# Substitutions in a minibinder against a nuclear transport factor 2 family protein

The binder covered an alanine-rich helix of the target and the adjoining strands, where aromatic and aliphatic side chains lay among polar and charged ones. The target was a nuclear transport factor 2 family protein from an unclassified Novosphingobium.

Target sequence: MSEEIAIQQVINRYTDGCNRQDWPQVMATFAADGIWEVQGNDIQGHAAIQPAMAAFLTQMDYFTQISSASVIEIAGDRATARTTIRECGKFKGRDEALEVLGFYADDLVKTAAGWVFARRKFTSFGLHRFPLAPGPALG

Starting binder, 79 residues: RRFSRSFLESYLERQVNWFAYYFGDPDDEDSLSPDFVEALESFMRSLYEKMSKFLSDEERRIFRSLIDRFLRELRRRRR

Predicted starting complex, target first:
Amino acid sequence: MSEEIAIQQVINRYTDGCNRQDWPQVMATFAADGIWEVQGNDIQGHAAIQPAMAAFLTQMDYFTQISSASVIEIAGDRATARTTIRECGKFKGRDEALEVLGFYADDLVKTAAGWVFARRKFTSFGLHRFPLAPGPALG
Amino acid sequence: RRFSRSFLESYLERQVNWFAYYFGDPDDEDSLSPDFVEALESFMRSLYEKMSKFLSDEERRIFRSLIDRFLRELRRRRR
């Protein structure tokens, strides 16, 4: 597997894990001291990242993200990636939806166990809230 | 790893700010609507529960105290 494909799989496992709330899978994409940066807030380490992600999703009926193919640049045991992101969700307890457009800018390092995020920074460039008409229950 | 009181306080504040970005109106600084307050309370309690497995007994007591203080102030503003 090429290094570029290996890095894309780290990004894919992150997105897949988030969408399925598979927190062990999501945490495995971060270095032990890795940083998840959102809204200018650095959240460092699995023990701080995992509770924040999990608690946020308790306030949504559903929340999913879709990612583009990534722009990846590799220099030795370090790499960067940039991925366009669309997030969609529905607020718990109200007929209101959320759409967030943005991108992840990632710094990755290669360890003995493979590539992991040293830092994954989300930057939003669009956030929309809109009302929903009731539809069939999805689950 | 140990979580100091200052770390837990800063961590709580950062998560509240992040939550408010998604649940608040970014063009409206009044974030005290009943729906927002209810969601924020639920979020903070969930954060406590999920963080608890990574905290010592002392760290849990500190974090709960910080959350309870914040929630008391929040409820006072809404009454």

Nothing was assayed; all structures and effects on binding were model predictions.

The binder's first helix reached the target's strands through Trp18, Tyr21 and Tyr22, while its second lay along the target helix from Ala47 to Gln59. Each trial modified the incumbent, the best design up to that point. Below, substituted residues belong to the binder, and the residues they touch belong to the target.

Trial 1. Q15P, S42H and K50V replaced a glutamine grazing target Ile43 and Ala52, a serine hydrogen-bonded to Gln59, and a lysine lying against Pro51, Ala54 and Ala55. Predicted affinity turned out far lower. Pro15 touched Ala52, but His42 lost the hydrogen bond and Val50 lost Ala55. Proline may also have destabilized the first helix.

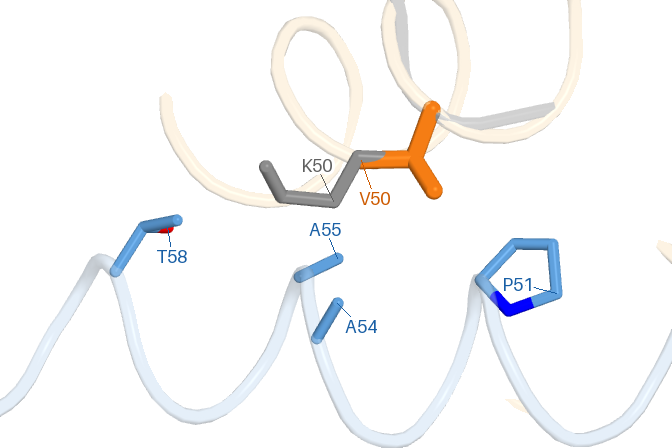
K50V beside target Pro51, Ala54 and Ala55, with the old side chain gray, the new one orange and target residues blue. Here and below, any dashes link polar atoms that lie close in one sampled model; the text counts only contacts that most of the models share.

Trial 2. Q15E, S42V and L47W changed the same glutamine and serine, plus a leucine resting on target Pro51 and Ala55. The binder bearing them was predicted to underperform the incumbent by a wide margin. It could not be placed reliably, so crowding of the target helix by tryptophan remained a conjecture.

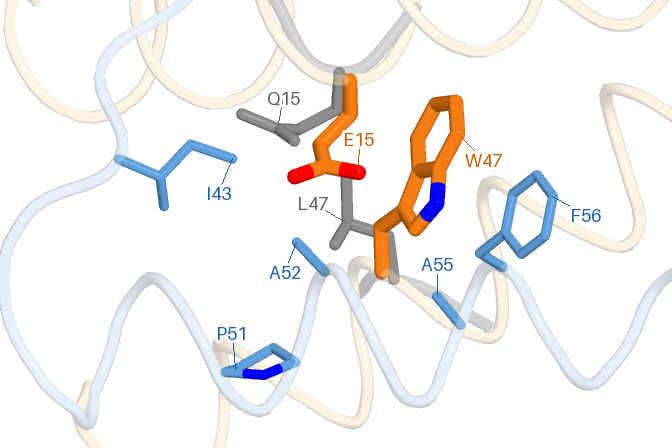
L47W and Q15E, laid onto the earlier design's pose, near target Ile43, Pro51, Ala52 and Ala55.

Trial 3. Y11L and S42L replaced a tyrosine that touched target Ala48 and hydrogen-bonded to its backbone, and the serine bonded to Gln59. Modeling suggested that the binder lost much of its affinity. The leucines only brushed Ile43 and Gln59, respectively, so poorer anchoring of both helices was a likely cause.

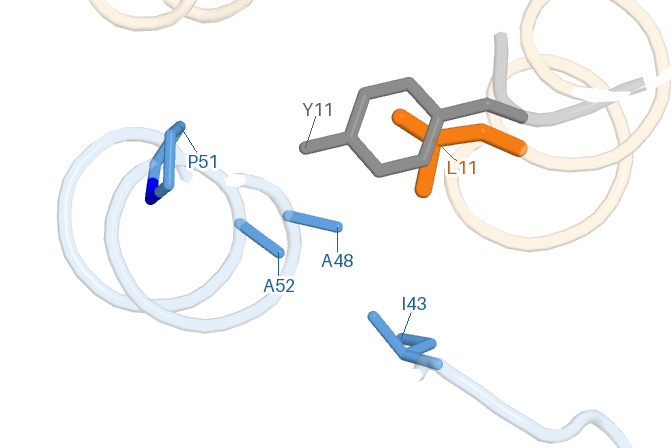
Y11L near target Ile43, Ala48 and Ala52.

Trial 4. R14F and L47A altered an arginine that touched target Asn41 and bonded to the Asp42 backbone, and the leucine on Pro51 and Ala55. In this variant, predicted recognition of the target was poorer. Phe14 met Val38, Asn41 and Ile43 without the hydrogen bond, while Ala47 scarcely reached Ala55. The added packing apparently did not repay these losses.

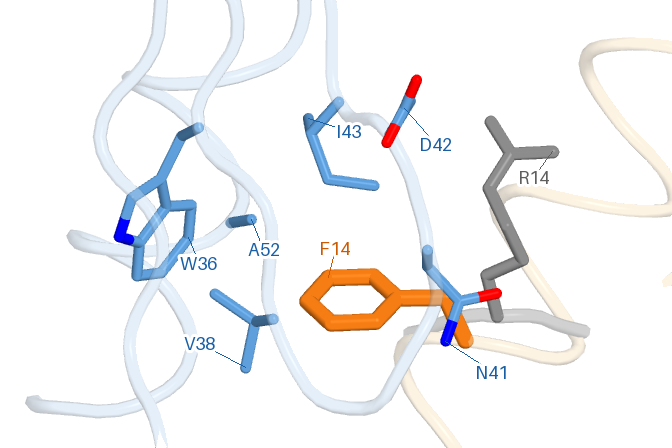
R14F near target Val38, Asn41, Asp42 and Ile43.

Trial 5. F43L, S46I and L47Y changed the second helix, where Phe43 contacted target Ala55, Phe56 and Gln59, Ser46 bonded to Thr58, and Leu47 covered Pro51 and Ala55. Following these substitutions, the modeled complex was far less stable. No dependable binding geometry emerged, perhaps because the reshaped face no longer matched the target helix.

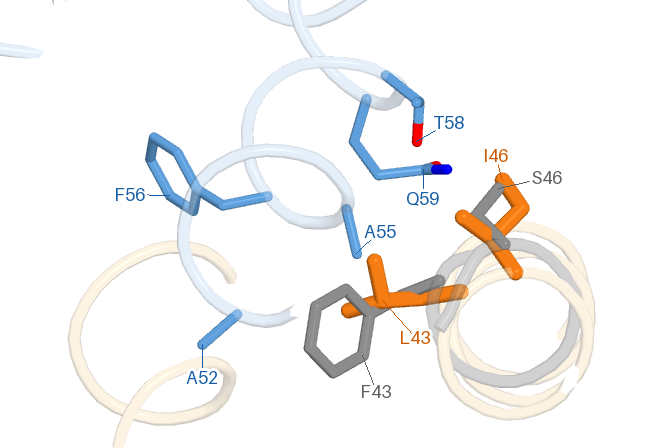
F43L and S46I beside target Ala55, Phe56, Thr58 and Gln59.

Trial 6. F3L, W18M and S46Y replaced a loop residue skimming target Ala47, a tryptophan set against Trp36, Val38, Ala52 and Phe56, and the serine on Ala55 and Thr58. On this prediction, they would make binding much weaker. Leu3 made no lasting contact, Tyr46 lay over Ala54, Ala55 and Thr58, and Met18 kept only Trp36 and Val38. Binder Tyr21 and Tyr22 lost hydrogen bonds to target Arg129 and Glu87, respectively, suggesting a loosened aromatic cluster.

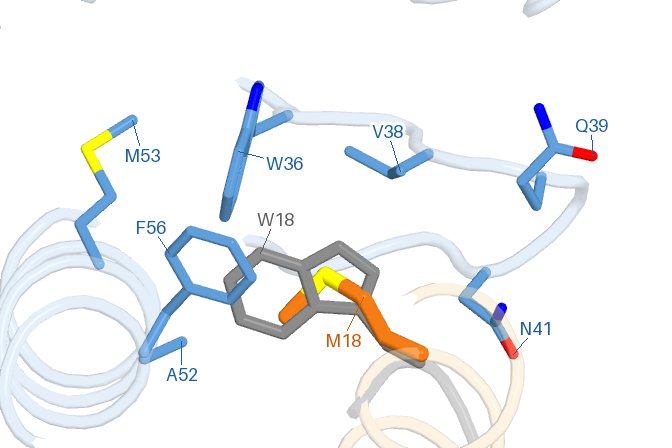
W18M among target Trp36, Val38, Ala52 and Phe56.

Trial 7. F23W and S46A changed a phenylalanine touching target Gln59, Met60, Phe91 and Arg94, and the serine bonded to Thr58. Computed affinity turned out higher, and the variant became the incumbent. Trp23 kept Phe91 and Arg94 and made backbone hydrogen bonds to Arg94 and Arg129, while Ala46 touched only Ala55. Binder Phe19 also gained target Phe91. Better seating of the first helix's end may have helped, although neither substitution was tested alone.

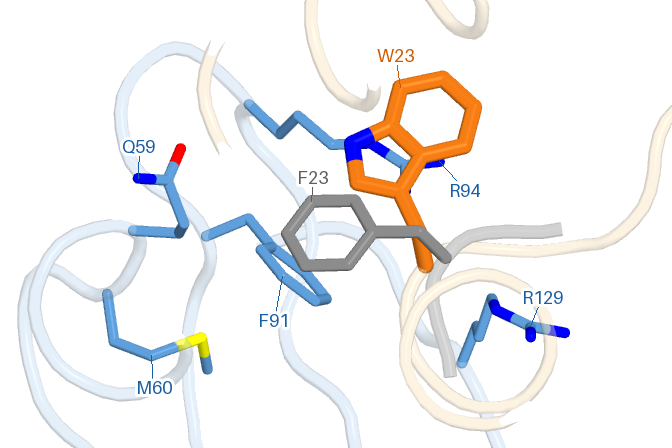
F23W near target Phe91, Arg94 and Arg129.

Trial 8. W18F and K50E replaced the tryptophan contacting target Trp36, Val38, Gln39, Ala52 and Phe56, and the lysine over Pro51, Ala54 and Ala55. The binder bearing them was predicted to perform like the incumbent, which was kept. Phe18 held Trp36, Val38 and Phe56, and Glu50 retained the lysine's partners, suggesting that a smaller ring and a reversed charge were tolerable.

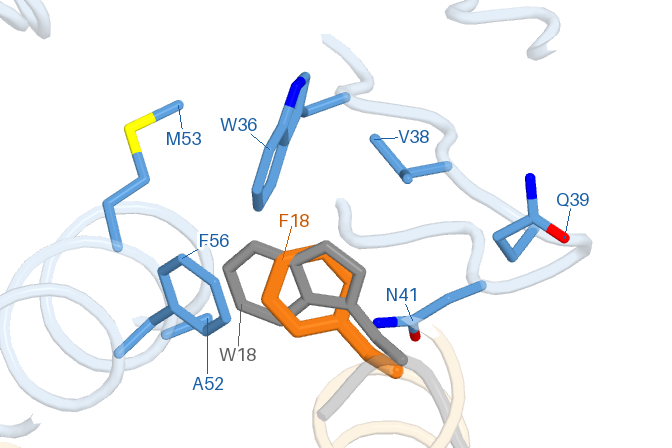
W18F among target Trp36, Val38 and Phe56.

Trial 9. F7Y and A39R altered residues in marginal contact with target Ala48 and Gln59, respectively. Modeling suggested a large loss of affinity. Tyr7 stayed peripheral, while Arg39 bonded to the Lys92 backbone and lay against the like-charged Arg94. Binder Asp35 gained a salt bridge to that arginine, but binder Phe19 lost target Phe56 and Phe91. These mixed changes did not clearly explain so large a decline.

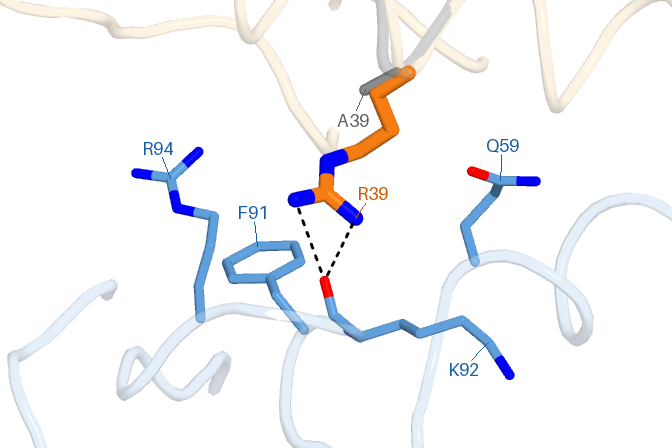
A39R near target Gln59, Lys92 and Arg94.

Trial 10. R14D, Y21F and A39G replaced the arginine bonded to target Asp42, a tyrosine that touched Gln39 and Leu127 and bonded to Ser124, and the alanine near Gln59. Predicted recognition was intact, and the incumbent stayed. Asp14 still touched Asn41, Gly39 remained marginal, and Phe21 gained Val100. The side-chain hydrogen bonds to Asp42 and Ser124 thus appeared dispensable.

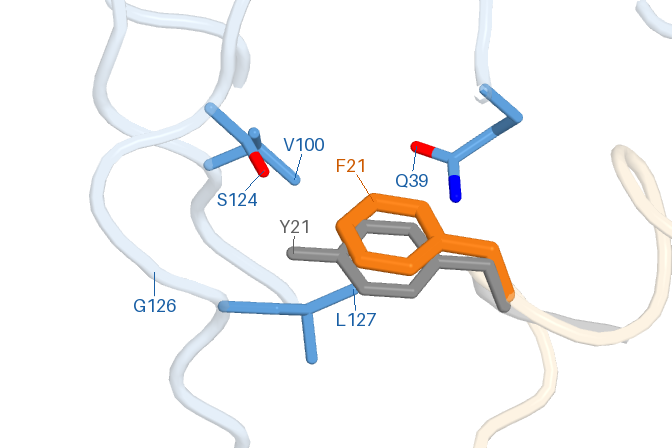
Y21F among target Gln39, Val100, Ser124 and Leu127.

Trial 11. Y11D and W18L changed the tyrosine on target Ala48 and the tryptophan reaching from Trp36 and Val38 to Ala52 and Phe56. The resulting complex was predicted to be less stable. Asp11 made only glancing contacts, and Leu18 kept just Trp36 and Val38. Both side chains were probably too small to replace the rings.

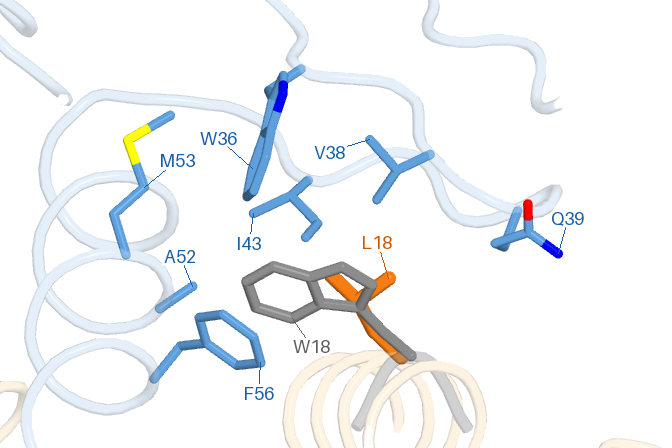
W18L among target Trp36, Val38, Ala52 and Phe56.

Trial 12. R14N and S42T replaced the residues hydrogen-bonded to target Asp42 and Gln59. On this prediction, binding would be about the same, and neither was adopted. Asn14 touched Asn41 and bonded to the Val38 backbone, while Thr42 merely grazed Gln59. New packing by binder Phe7 and Tyr11 may have offset the lost serine bond.

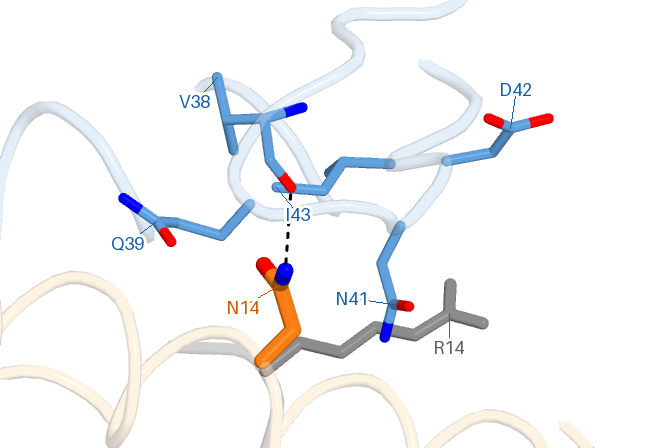
R14N near target Val38, Asn41 and Asp42.

Trial 13. W18F and W23L exchanged the tryptophans at the target's Trp36, Val38 and Phe56 patch and at Phe91 and Arg94. Predicted affinity turned out essentially unchanged, leaving the incumbent in place. Phe18 held Val38 and Phe56, and Leu23 held Phe91 and Arg94 without the backbone hydrogen bonds. The remaining hydrophobic contact apparently sufficed.

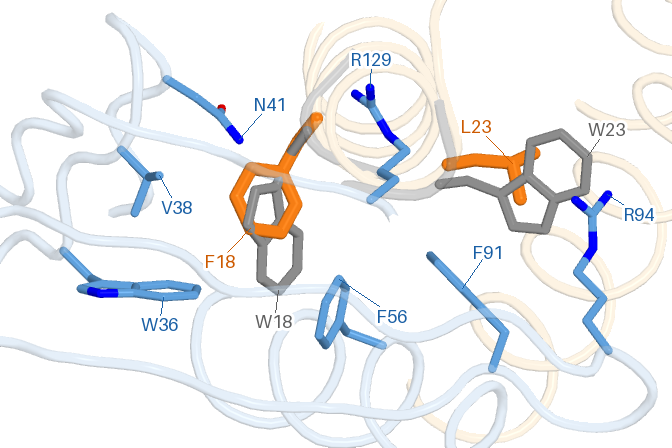
W18F and W23L with target Val38, Phe56, Phe91 and Arg94.

Trial 14. Y11R and F43V replaced the rings on target Ala48 and on Ala55, Phe56 and Gln59. The binder bearing them fell far short of the incumbent in the prediction. Its position was too uncertain to assign contacts, but removing an aromatic anchor from each helix was a plausible cause.

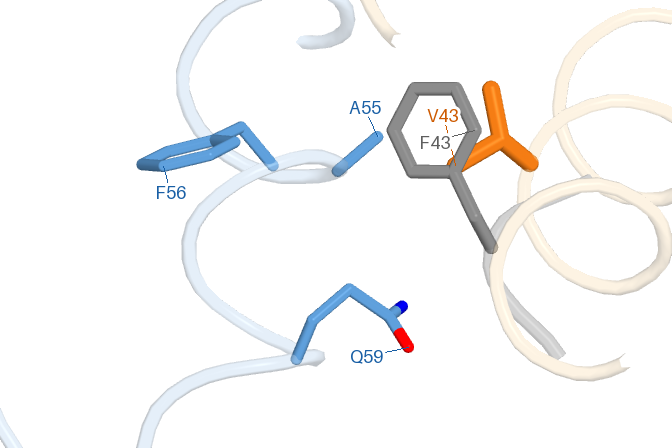
F43V beside target Ala55, Phe56 and Gln59.

Trial 15. Q15L, Y21F and W23L changed the glutamine on target Ala52, the tyrosine bonded to Ser124, and the tryptophan on Phe91 and Arg94. Modeling suggested that the binder gained affinity, and all three were carried forward. Leu15 bridged Ile43 and Ala52, Phe21 added Val100, and Leu23 kept Phe91 and the backbone bond to Arg129. Because Y21F and W23L had appeared in neutral variants, hydrophobic filling by Leu15 was a plausible contributor, though it was not isolated.

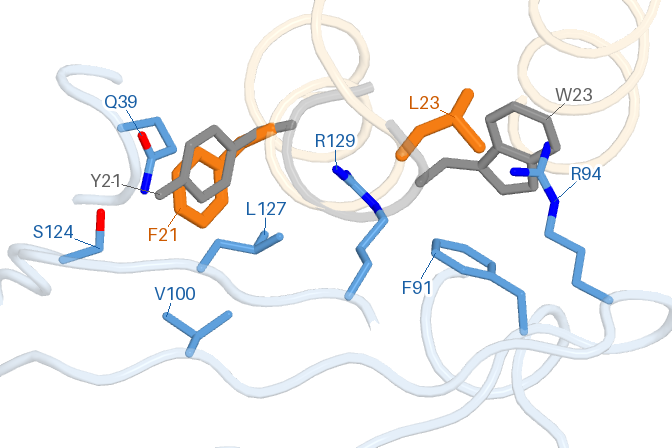
Y21F and W23L with target Phe91, Val100, Ser124, Leu127 and Arg129.

Trial 16. R14K and A39R altered the arginine contacting target Asn41, Asp42 and Ile43, and the alanine just reaching Gln59 and Arg94. Predicted recognition matched that of the new incumbent, which was retained. Lys14 reproduced the arginine's contacts, and Arg39 again lay against Arg94. That pairing of like charges was therefore unlikely to explain trial 9 by itself.

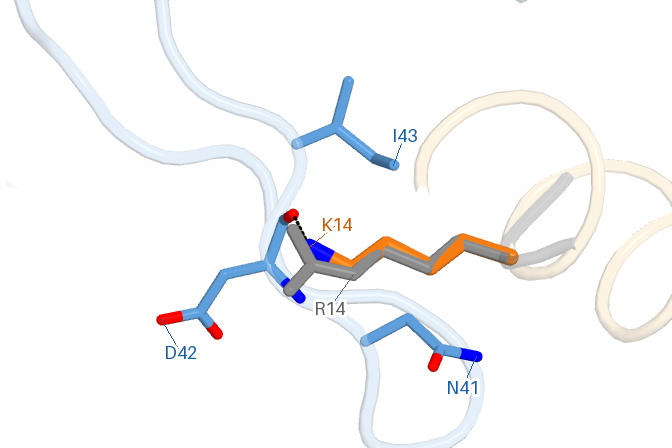
R14K beside target Asn41, Asp42 and Ile43.

Trial 17. Y11N, F21L and A39L replaced the tyrosine on target Ile43 and Ala48, the phenylalanine across Gln39, Val100, Ser124 and Leu127, and the alanine near Arg94. Following these substitutions, the computed complex was less stable. Leu39 gained packing against Arg94, but Asn11 hardly reached the target and Leu21 kept only Gln39. Loss of ring packing probably dominated.

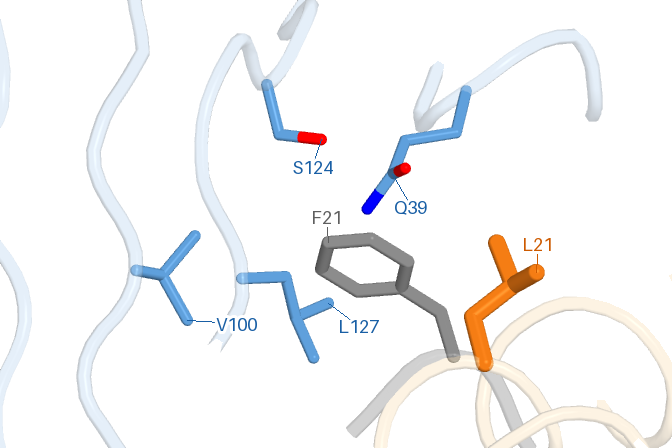
F21L among target Gln39, Val100, Ser124 and Leu127.

Trial 18. W18F and F54E changed the tryptophan on target Trp36, Val38, Ala52 and Phe56, and a phenylalanine on Ala47 and Pro51. On this prediction, they would make little difference to binding, and the incumbent stood. Phe18 gave up only Ala52, while Glu54 kept Ala47, suggesting a tolerant edge to the interface.

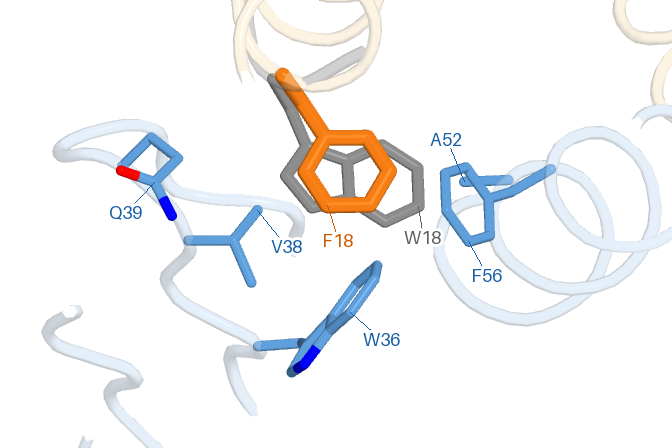
W18F with target Trp36, Val38, Ala52 and Phe56.

Trial 19. Y11M and Y22D replaced the tyrosine on target Ile43 and Ala48, and another that sat among Phe56, Phe63, Phe91 and Val100 and bonded to Glu87. Predicted affinity turned out far lower. Met11 touched Ala48 without a hydrogen bond, and Asp22 only skirted Gln39, Leu127 and Arg129. A short acidic side chain probably suited neither the hydrophobic pocket nor its glutamate, although Y11M may have shared the cost.

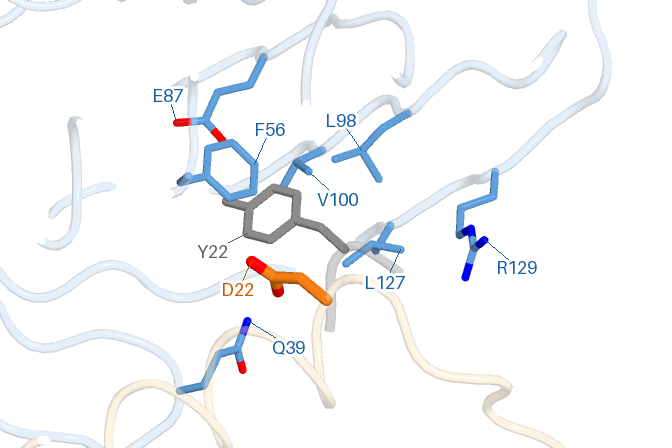
Y22D near target Phe56, Glu87, Val100 and Arg129.

The best design was that of trial 15, which differed from the start by Q15L, Y21F, F23L and S46A. It was predicted to bind far better than the starting binder, with a confidently modeled interface.

Final binder: RRFSRSFLESYLERLVNWFAFYLGDPDDEDSLSPDFVEALESFMRALYEKMSKFLSDEERRIFRSLIDRFLRELRRRRR

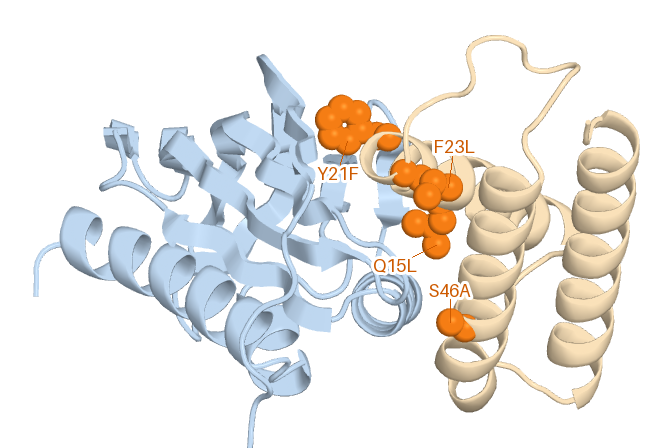
The final complex, with the target pale blue, the binder pale orange and side chains that differ from the start as orange spheres.

Because substitutions were always combined, preferences at single positions were inferences. On the binder's first helix, the predictions favored Tyr11 against target Ala48, tryptophan or phenylalanine at 18 reaching target Phe56, an aromatic ring at 21 over target Leu127, and Tyr22 in the pocket containing target Glu87. Leucine suited position 15, and leucine or tryptophan suited 23. On the second helix, they favored Phe43 and Leu47 against the target's alanine-rich helix, with serine or threonine at 42 and a small residue at 46.

Binder position 14 accepted varied polar residues, and 50 and 54 accepted glutamate. The predictions argued against proline within the first helix, non-aromatic residues at 11, 18, 21, 22 or 43, and much larger or smaller side chains at 47.